# Reading a nanobody interface on a phage tail assembly protein

An aspartate sits just past the end of a helix in our target, a phage tail assembly protein from Fusobacteriaceae. The site around it mixes acidic side chains with a hydrophobic patch, and our binder is a nanobody.

Target: MEFKEKNPEGQQKEQKIEINKKKKDYVTVIGGVTTINLKHPIKFNDVDIFEVKMDFNSLNGAKLCEAEVVSQGRYYSPSSEIKFGQAYQAAVGAAAADLPYEAILELKHSDFDILVEVVKGFLLA

Starting nanobody: QVQLQESGGGLVQAGGSLRLSCAASGSIPNIFGMGWYRQAPGKQREFVAISMNRGTSYAGSVKGRFTISRDNAKNTVYLQMNSLEPEDTAVYYCNVQTKSGQYWGQGTQVTVSA

A model of the two together, with the target as the first chain:
Amino acid sequence: MEFKEKNPEGQQKEQKIEINKKKKDYVTVIGGVTTINLKHPIKFNDVDIFEVKMDFNSLNGAKLCEAEVVSQGRYYSPSSEIKFGQAYQAAVGAAAADLPYEAILELKHSDFDILVEVVKGFLLA
Amino acid sequence: QVQLQESGGGLVQAGGSLRLSCAASGSIPNIFGMGWYRQAPGKQREFVAISMNRGTSYAGSVKGRFTISRDNAKNTVYLQMNSLEPEDTAVYYCNVQTKSGQYWGQGTQVTVSA
Repeated sequence: MEFKEKNPEGQQKEQKIEINKKKKDYVTVIGGVTTINLKHPIKFNDVDIFEVKMDFNSLNGAKLCEAEVVSQGRYYSPSSEIKFGQAYQAAVGAAAADLPYEAILELKHSDFDILVEVVKGFLLA
Repeated sequence: QVQLQESGGGLVQAGGSLRLSCAASGSIPNIFGMGWYRQAPGKQREFVAISMNRGTSYAGSVKGRFTISRDNAKNTVYLQMNSLEPEDTAVYYCNVQTKSGQYWGQGTQVTVSA
């Protein structure tokens, strides 16, 4: 699955309409918001969460630094390149989705892998 | 100190509607959701609906009949309950979820008569 930040006309216009007629796509990008329609919905405090909506345009330096503090508080690494680690990437995803870090950590393997891949693409762009 | 003030409960005929509201007072940091749980006599408390910052979620039993909304300026969450059934009879609890924990209201009784 390929994730793109660009918004060129003509590439995805008809695909969006057809997807809505059949079923929801696994990952969509609309208006700069990346939505993962979870293959394995999670429960957090008995709340069923069926999707994770990440708005990377909502992030600033302060939120990225806070994500580092949050991930290091759970998965401390004294000497690693933190931004290439899945723990930090998941915390950035949680910040962009405005969800608790612990909720993102409940994602099953396939959903978690896609989330960190999307975040990594954002961080390296 | 956080306080949750619930209102809108009562007695209603089956097929009727009620609107619950819950206002949160005090300073609550890091809210990611405001919502409702309920507990019927002899049953465990169960999730009803939540308004998260980036979306909503509903329990399957209320989907399509209940609508949650939130006024962030007033720190207030609303639950519009339509097509009420006797099985919806319960004490409804306001719930505020934060990144560090949860806050609960005192509950308001909803009774749906046949």

Every structure and outcome here comes from computation, with nothing measured. Numbering runs sequentially along each chain, without an antibody scheme. Each round mutates the current lead, the best design so far, and is judged against it.

## Round 1

We begin with leucine in place of binder Ile31, a CDR1 residue with no steady target contact. Predicted binding is about the same, so the starting design remains the lead. Leucine makes no steady contact either.

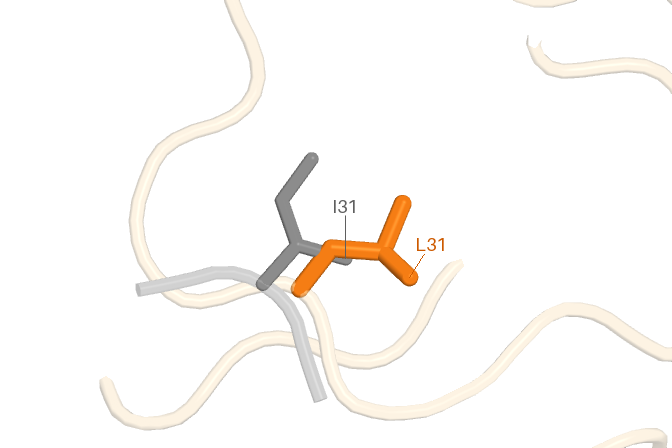
Leucine replacing Ile31, with no target residue close enough to draw; close-ups show old side chains gray, new ones orange and target residues blue. Each close-up shows one of several predicted models, with close polar atoms joined by dashes; a bond that most other predictions lack is treated as absent in the text.

## Round 2

Next comes histidine in place of CDR2's Asn53, which hydrogen-bonds to and rests against target Asp98. Predicted engagement falls. Histidine keeps both interactions, so the contacts do not explain the loss.

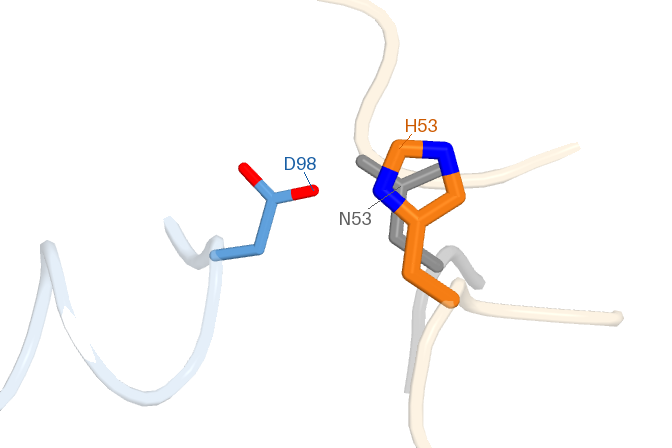
Histidine replacing Asn53, beside target Asp98.

## Round 3

Here leucine replaces Phe32, serine Asn53, and lysine Arg54. In CDR1, Phe32 lies against target Phe44 and Pro100, while Asn53 meets target Asp98. CDR2's Arg54 forms a salt bridge with target Asp55, hydrogen-bonds to Ser58 and the Ala96 backbone, and touches Lys53 and Ala97.

The variant is predicted to bind far worse, with no reliable placement. Lysine keeps the charge but lacks arginine's broad hydrogen-bonding head, though any of these mutations could be responsible.

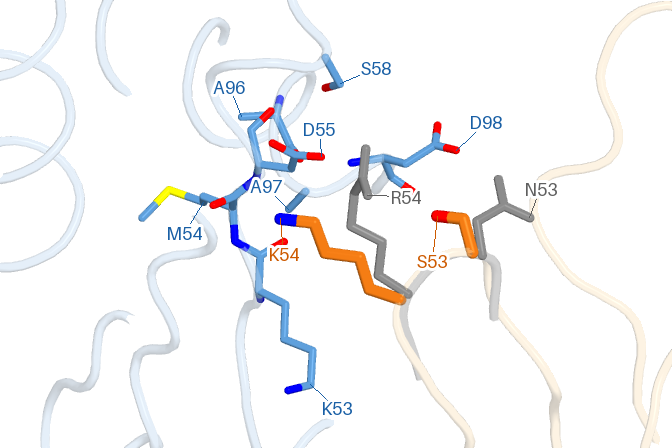
Lys54 and Ser53 laid onto the lead's pose, near target Asp55, Ser58 and Asp98.

## Round 4

Consider leucine in place of both Phe32 and Ile50, with glycine in place of Ser57. Phe32 covers the hydrophobic patch; in CDR2, Ile50 touches target Val47 and Ser57 hydrogen-bonds to the backbone of target Asp48. Modelled binding drops sharply, and no dependable pose emerges. Lost ring packing or a lost hydrogen bond could contribute.

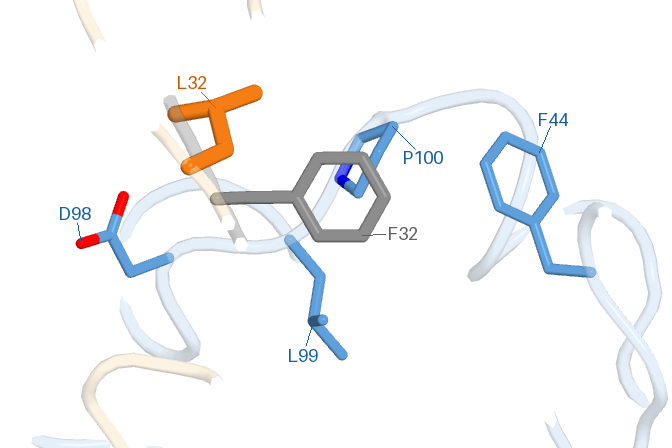
Leu32 laid onto the lead's pose, near target Phe44 and Pro100.

## Round 5

The same positions, facing the target's patch, Val47 and Asp48, now take leucine for Phe32, tryptophan for Ile50 and phenylalanine for Ser57. Predicted engagement is greatly reduced, and the pose is uncertain. The new rings may crowd the target strand, but Leu32 is again a suspect.

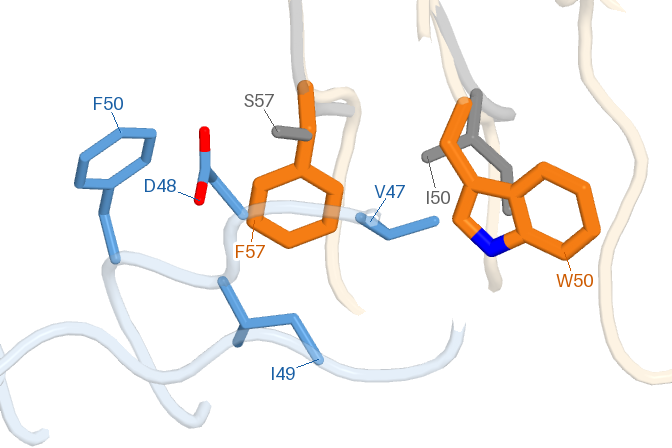
Phe57 and Trp50 laid onto the lead's pose, along target Val47 to Phe50.

## Round 6

Lysine replaces Met52, isoleucine Arg54, and phenylalanine Gln97. Met52 in CDR2 only grazes target Ile49 and Leu99, Arg54 bridges to target Asp55, and CDR3's Gln97 hydrogen-bonds to target Asn45. This is a far worse binder in prediction, without a settled pose. Removing polar partners and putting charge near hydrophobic residues are both plausible costs.

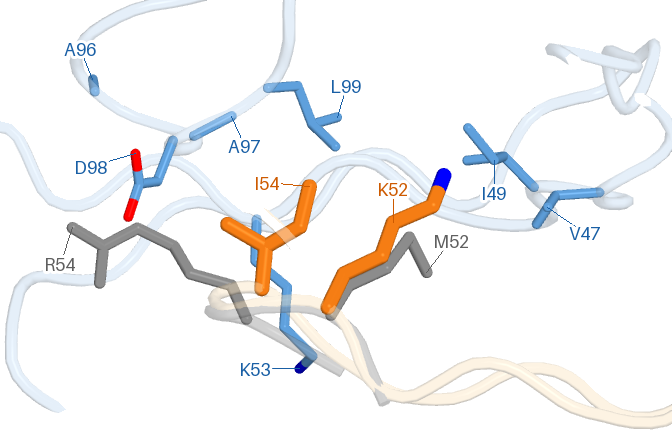
Ile54 and Lys52 laid onto the lead's pose, near target Ile49, Lys53 and Leu99.

## Round 7

Consider tryptophan in place of Phe32, isoleucine in place of Asn53, and aspartate in place of Gly101. The first two touch the target's patch and Asp98 respectively; Gly101, in CDR3, has no steady contact. Predicted binding improves, and all three mutations pass into the new lead.

Trp32 reaches target Val47 and Leu99 as well as Phe44 and Pro100. Ile53 rests on target Asp98 without a hydrogen bond, while binder Arg54 gains a salt bridge to that aspartate and packs against target Asp55. Asp101 makes no steady contact. Broader hydrophobic cover and the added charge pairing may both help, but no mutation can be credited alone.

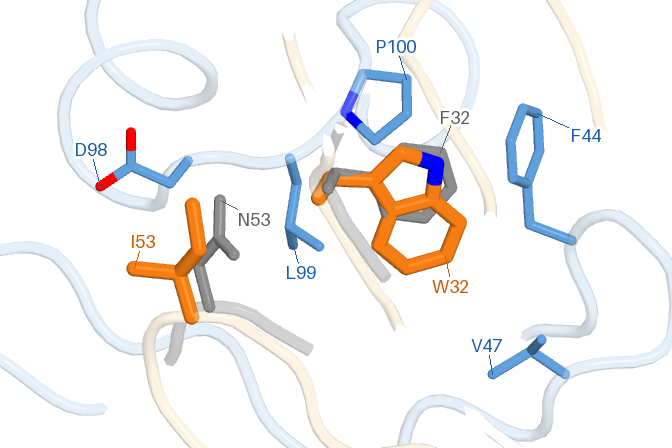
Trp32 and Ile53 replacing Phe32 and Asn53, with target Phe44, Val47, Asp98, Leu99 and Pro100.

## Round 8

Now tryptophan goes in place of Arg54, which pairs with target Asp55 and Asp98. Predicted engagement falls steeply, leaving no trustworthy pose. This single mutation suggests that bulk cannot substitute for a positive charge and hydrogen-bond donors between the aspartates.

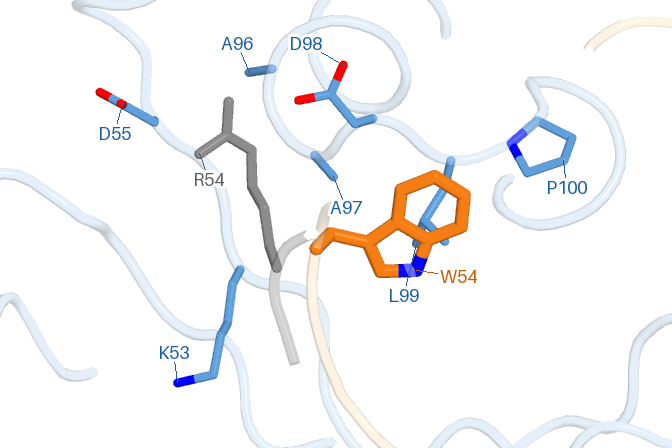
Trp54 laid onto the lead's pose, near target Asp55 and Asp98.

## Round 9

We try leucine in place of Trp32, which spans target Phe44, Val47, Leu99 and Pro100. The variant is expected to bind far worse and cannot be placed reliably. Leucine is hydrophobic but probably too small and not flat enough for this patch, which may also bear on rounds 3 to 5.

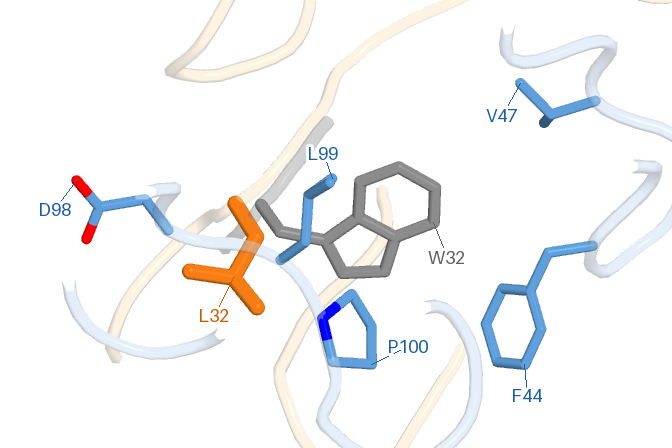
Leu32 laid onto the lead's pose, near target Phe44, Leu99 and Pro100.

## Round 10

Consider valine in place of both Ile53 and Arg54, which contact target Asp98, and tyrosine in place of Ser57, the partner of target Asp48. Computed binding is far worse, with an unresolved pose. Losing arginine could suffice, given round 8, though the other mutations may contribute.

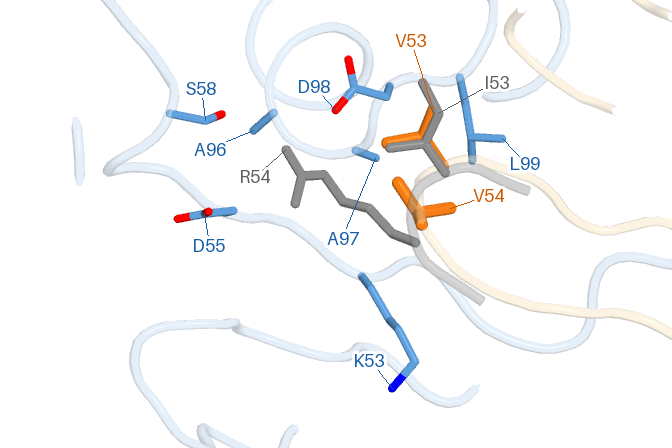
Val54 and Val53 laid onto the lead's pose, near target Asp55 and Asp98.

## Round 11

Leucine in place of Ile31, still without steady target contact, returns on the current lead. Predicted engagement improves, and Leu31 is carried forward.

Leucine gains no steady contact, and neighbouring Trp32 loses touch with target Val47, so the contacts offer no explanation. Compared with round 1, the result suggests that a mutation's effect can depend on its surroundings.

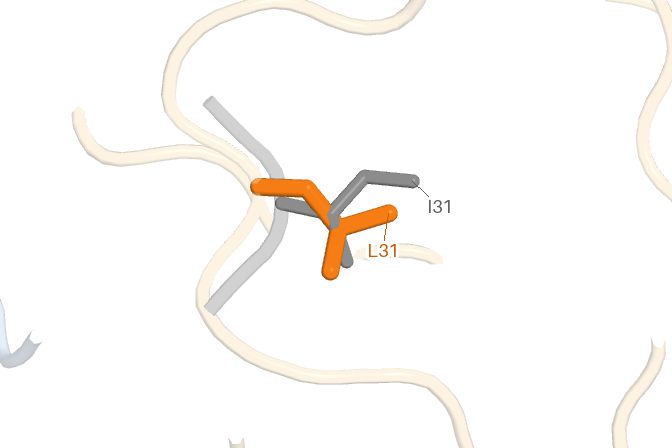
Leucine replacing Ile31, with no target residue close enough to draw.

## Round 12

Asparagine goes in place of Ser57, which bonds to the target's Asp48 backbone. The variant is a worse binder in prediction.

Asn57 keeps the bond and touches target Phe50. Binder Trp32 regains target Val47 and framework Tyr37 meets target Asp46, but framework Phe47 loses both of those target residues. The larger side chain may disturb the framework's fit.

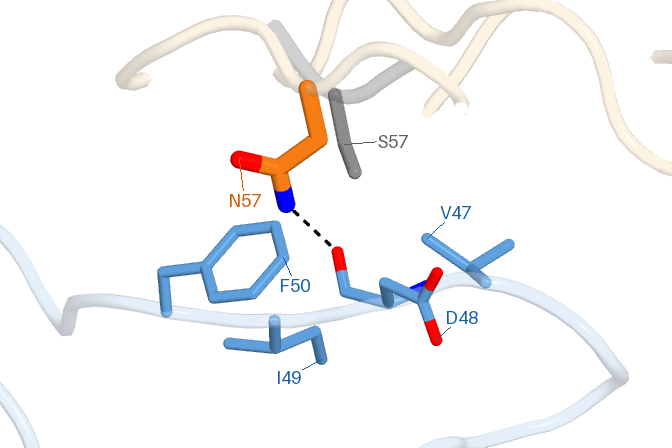
Asparagine replacing Ser57, beside target Asp48 and Phe50.

## Round 13

Consider arginine in place of Ile53, asparagine in place of Ser57, and methionine in place of CDR3's Gln102. The old residues meet target Asp98, Asp48 and, faintly, Asn45. Predicted binding worsens greatly.

Arg53 forms a salt bridge with target Asp98, Asn57 behaves as before, and Met102 lies against target Asn45. However, the pose shifts, and binder Tyr37 takes over target Asp46 from binder Phe47. Attractive new contacts apparently need not improve the whole fit.

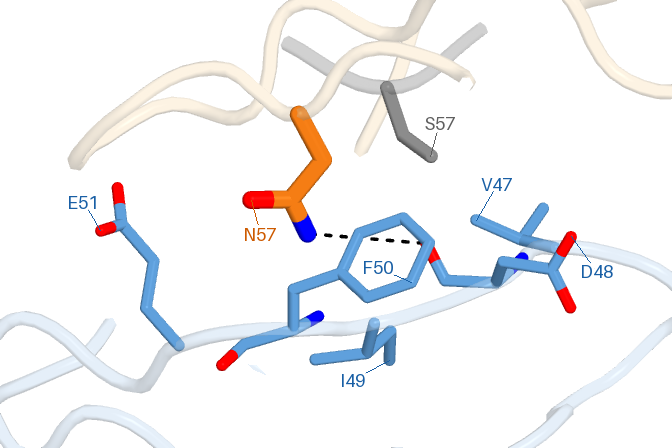
Asparagine replacing Ser57, along target Val47 to Glu51.

## Round 14

Next is tyrosine in place of Ile50, which rests on target Val47. Modelled engagement is much reduced. Tyr50 still touches that valine, as Trp32 now does, and binder Gln97 packs against target Asn45, but binder Phe47 loses target Asp46. The ring may be too bulky here, although these modest changes hardly explain so large a loss.

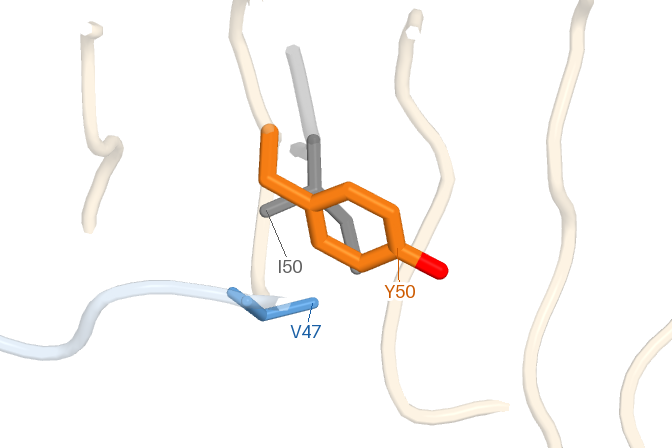
Tyrosine replacing Ile50, beside target Val47.

## Round 15

Leucine replaces Trp32 on the target's patch, valine replaces Ile50 at target Val47, and glutamine replaces Arg54 between the aspartates. The variant is predicted to bind far worse and has no convincing pose. Leu32 was costly alone, so we learn little about the other two.

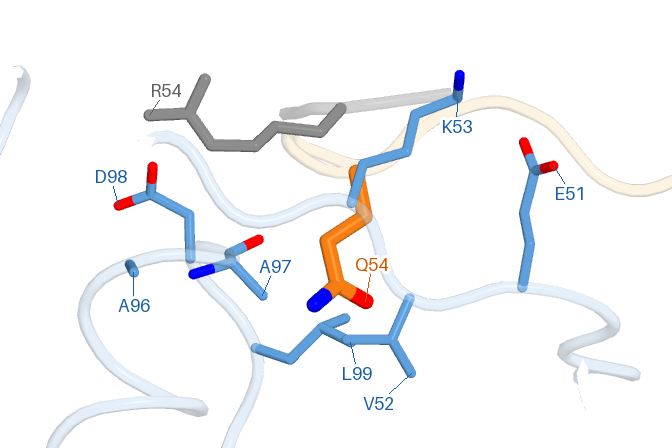
Gln54 laid onto the lead's pose, near target Lys53, Ala96 and Asp98.

## Round 16

Consider phenylalanine in place of Arg54, the partner of target Asp55, Asp98 and the Ala96 backbone. Predicted binding falls sharply, with no reliable placement. As with tryptophan, an uncharged ring probably leaves these polar groups unsatisfied.

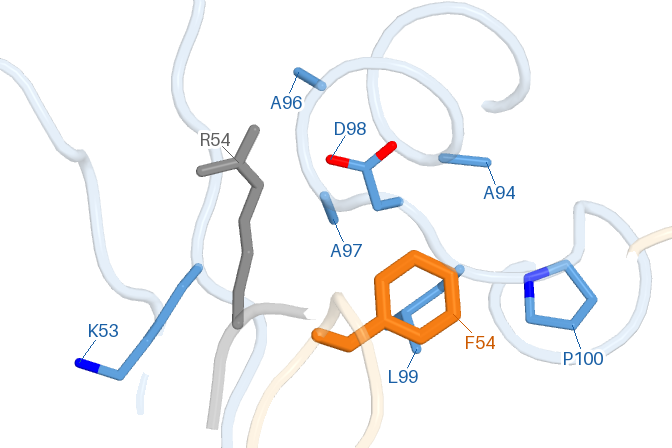
Phe54 laid onto the lead's pose, near target Lys53, Ala96 and Asp98.

## Round 17

Tyrosine replaces Trp32 on the patch, lysine replaces Ser57 at target Asp48, and isoleucine replaces CDR3's Lys99, which touches target Pro100. Predicted engagement is far lower, and the pose is uncertain. Tyrosine's hydroxyl may suit the patch poorly, but the three effects cannot be separated.

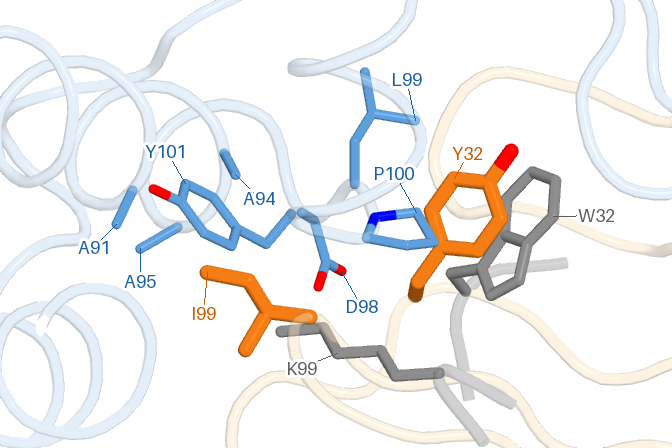
Tyr32 and Ile99 replacing Trp32 and Lys99, near target Asp98, Leu99 and Pro100.

## What this target wants

The best design is the round 11 lead, carrying Leu31, Trp32, Ile53 and Asp101: QVQLQESGGGLVQAGGSLRLSCAASGSIPNLWGMGWYRQAPGKQREFVAISMIRGTSYAGSVKGRFTISRDNAKNTVYLQMNSLEPEDTAVYYCNVQTKSDQYWGQGTQVTVSA

It is predicted to bind far better than the start, with moderate confidence in its interface.

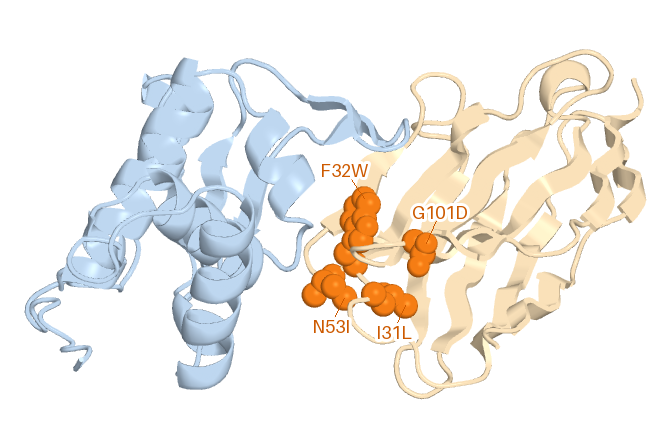
The final complex, target pale blue and binder pale orange, with side chains that differ from the start as orange spheres.

The predictions favor a large, flat side chain at binder position 32, best represented by tryptophan, over target Phe44, Leu99 and Pro100. They also favor arginine at 54, pairing with target Asp55 and Asp98 and bonding to the Ala96 backbone. Every variant lacking that arginine fares far worse.

Around these anchors, they favor compact isoleucine at 50 against target Val47 and small, polar serine at 57 for the Asp48 backbone. Binder Tyr37 and Gln97 hydrogen-bond to target Asn45, binder Phe47 covers target Asp46 and Val47, and binder Lys99 touches target Pro100, though none is tested alone. Ile53 and Asp101 are supported only together with Trp32, and Leu31 helps only in that background.

The predictions argue against leucine at 32, aromatic rings at 54, tyrosine at 50, histidine at 53 and asparagine at 57, and against judging a mutation by its added contacts alone.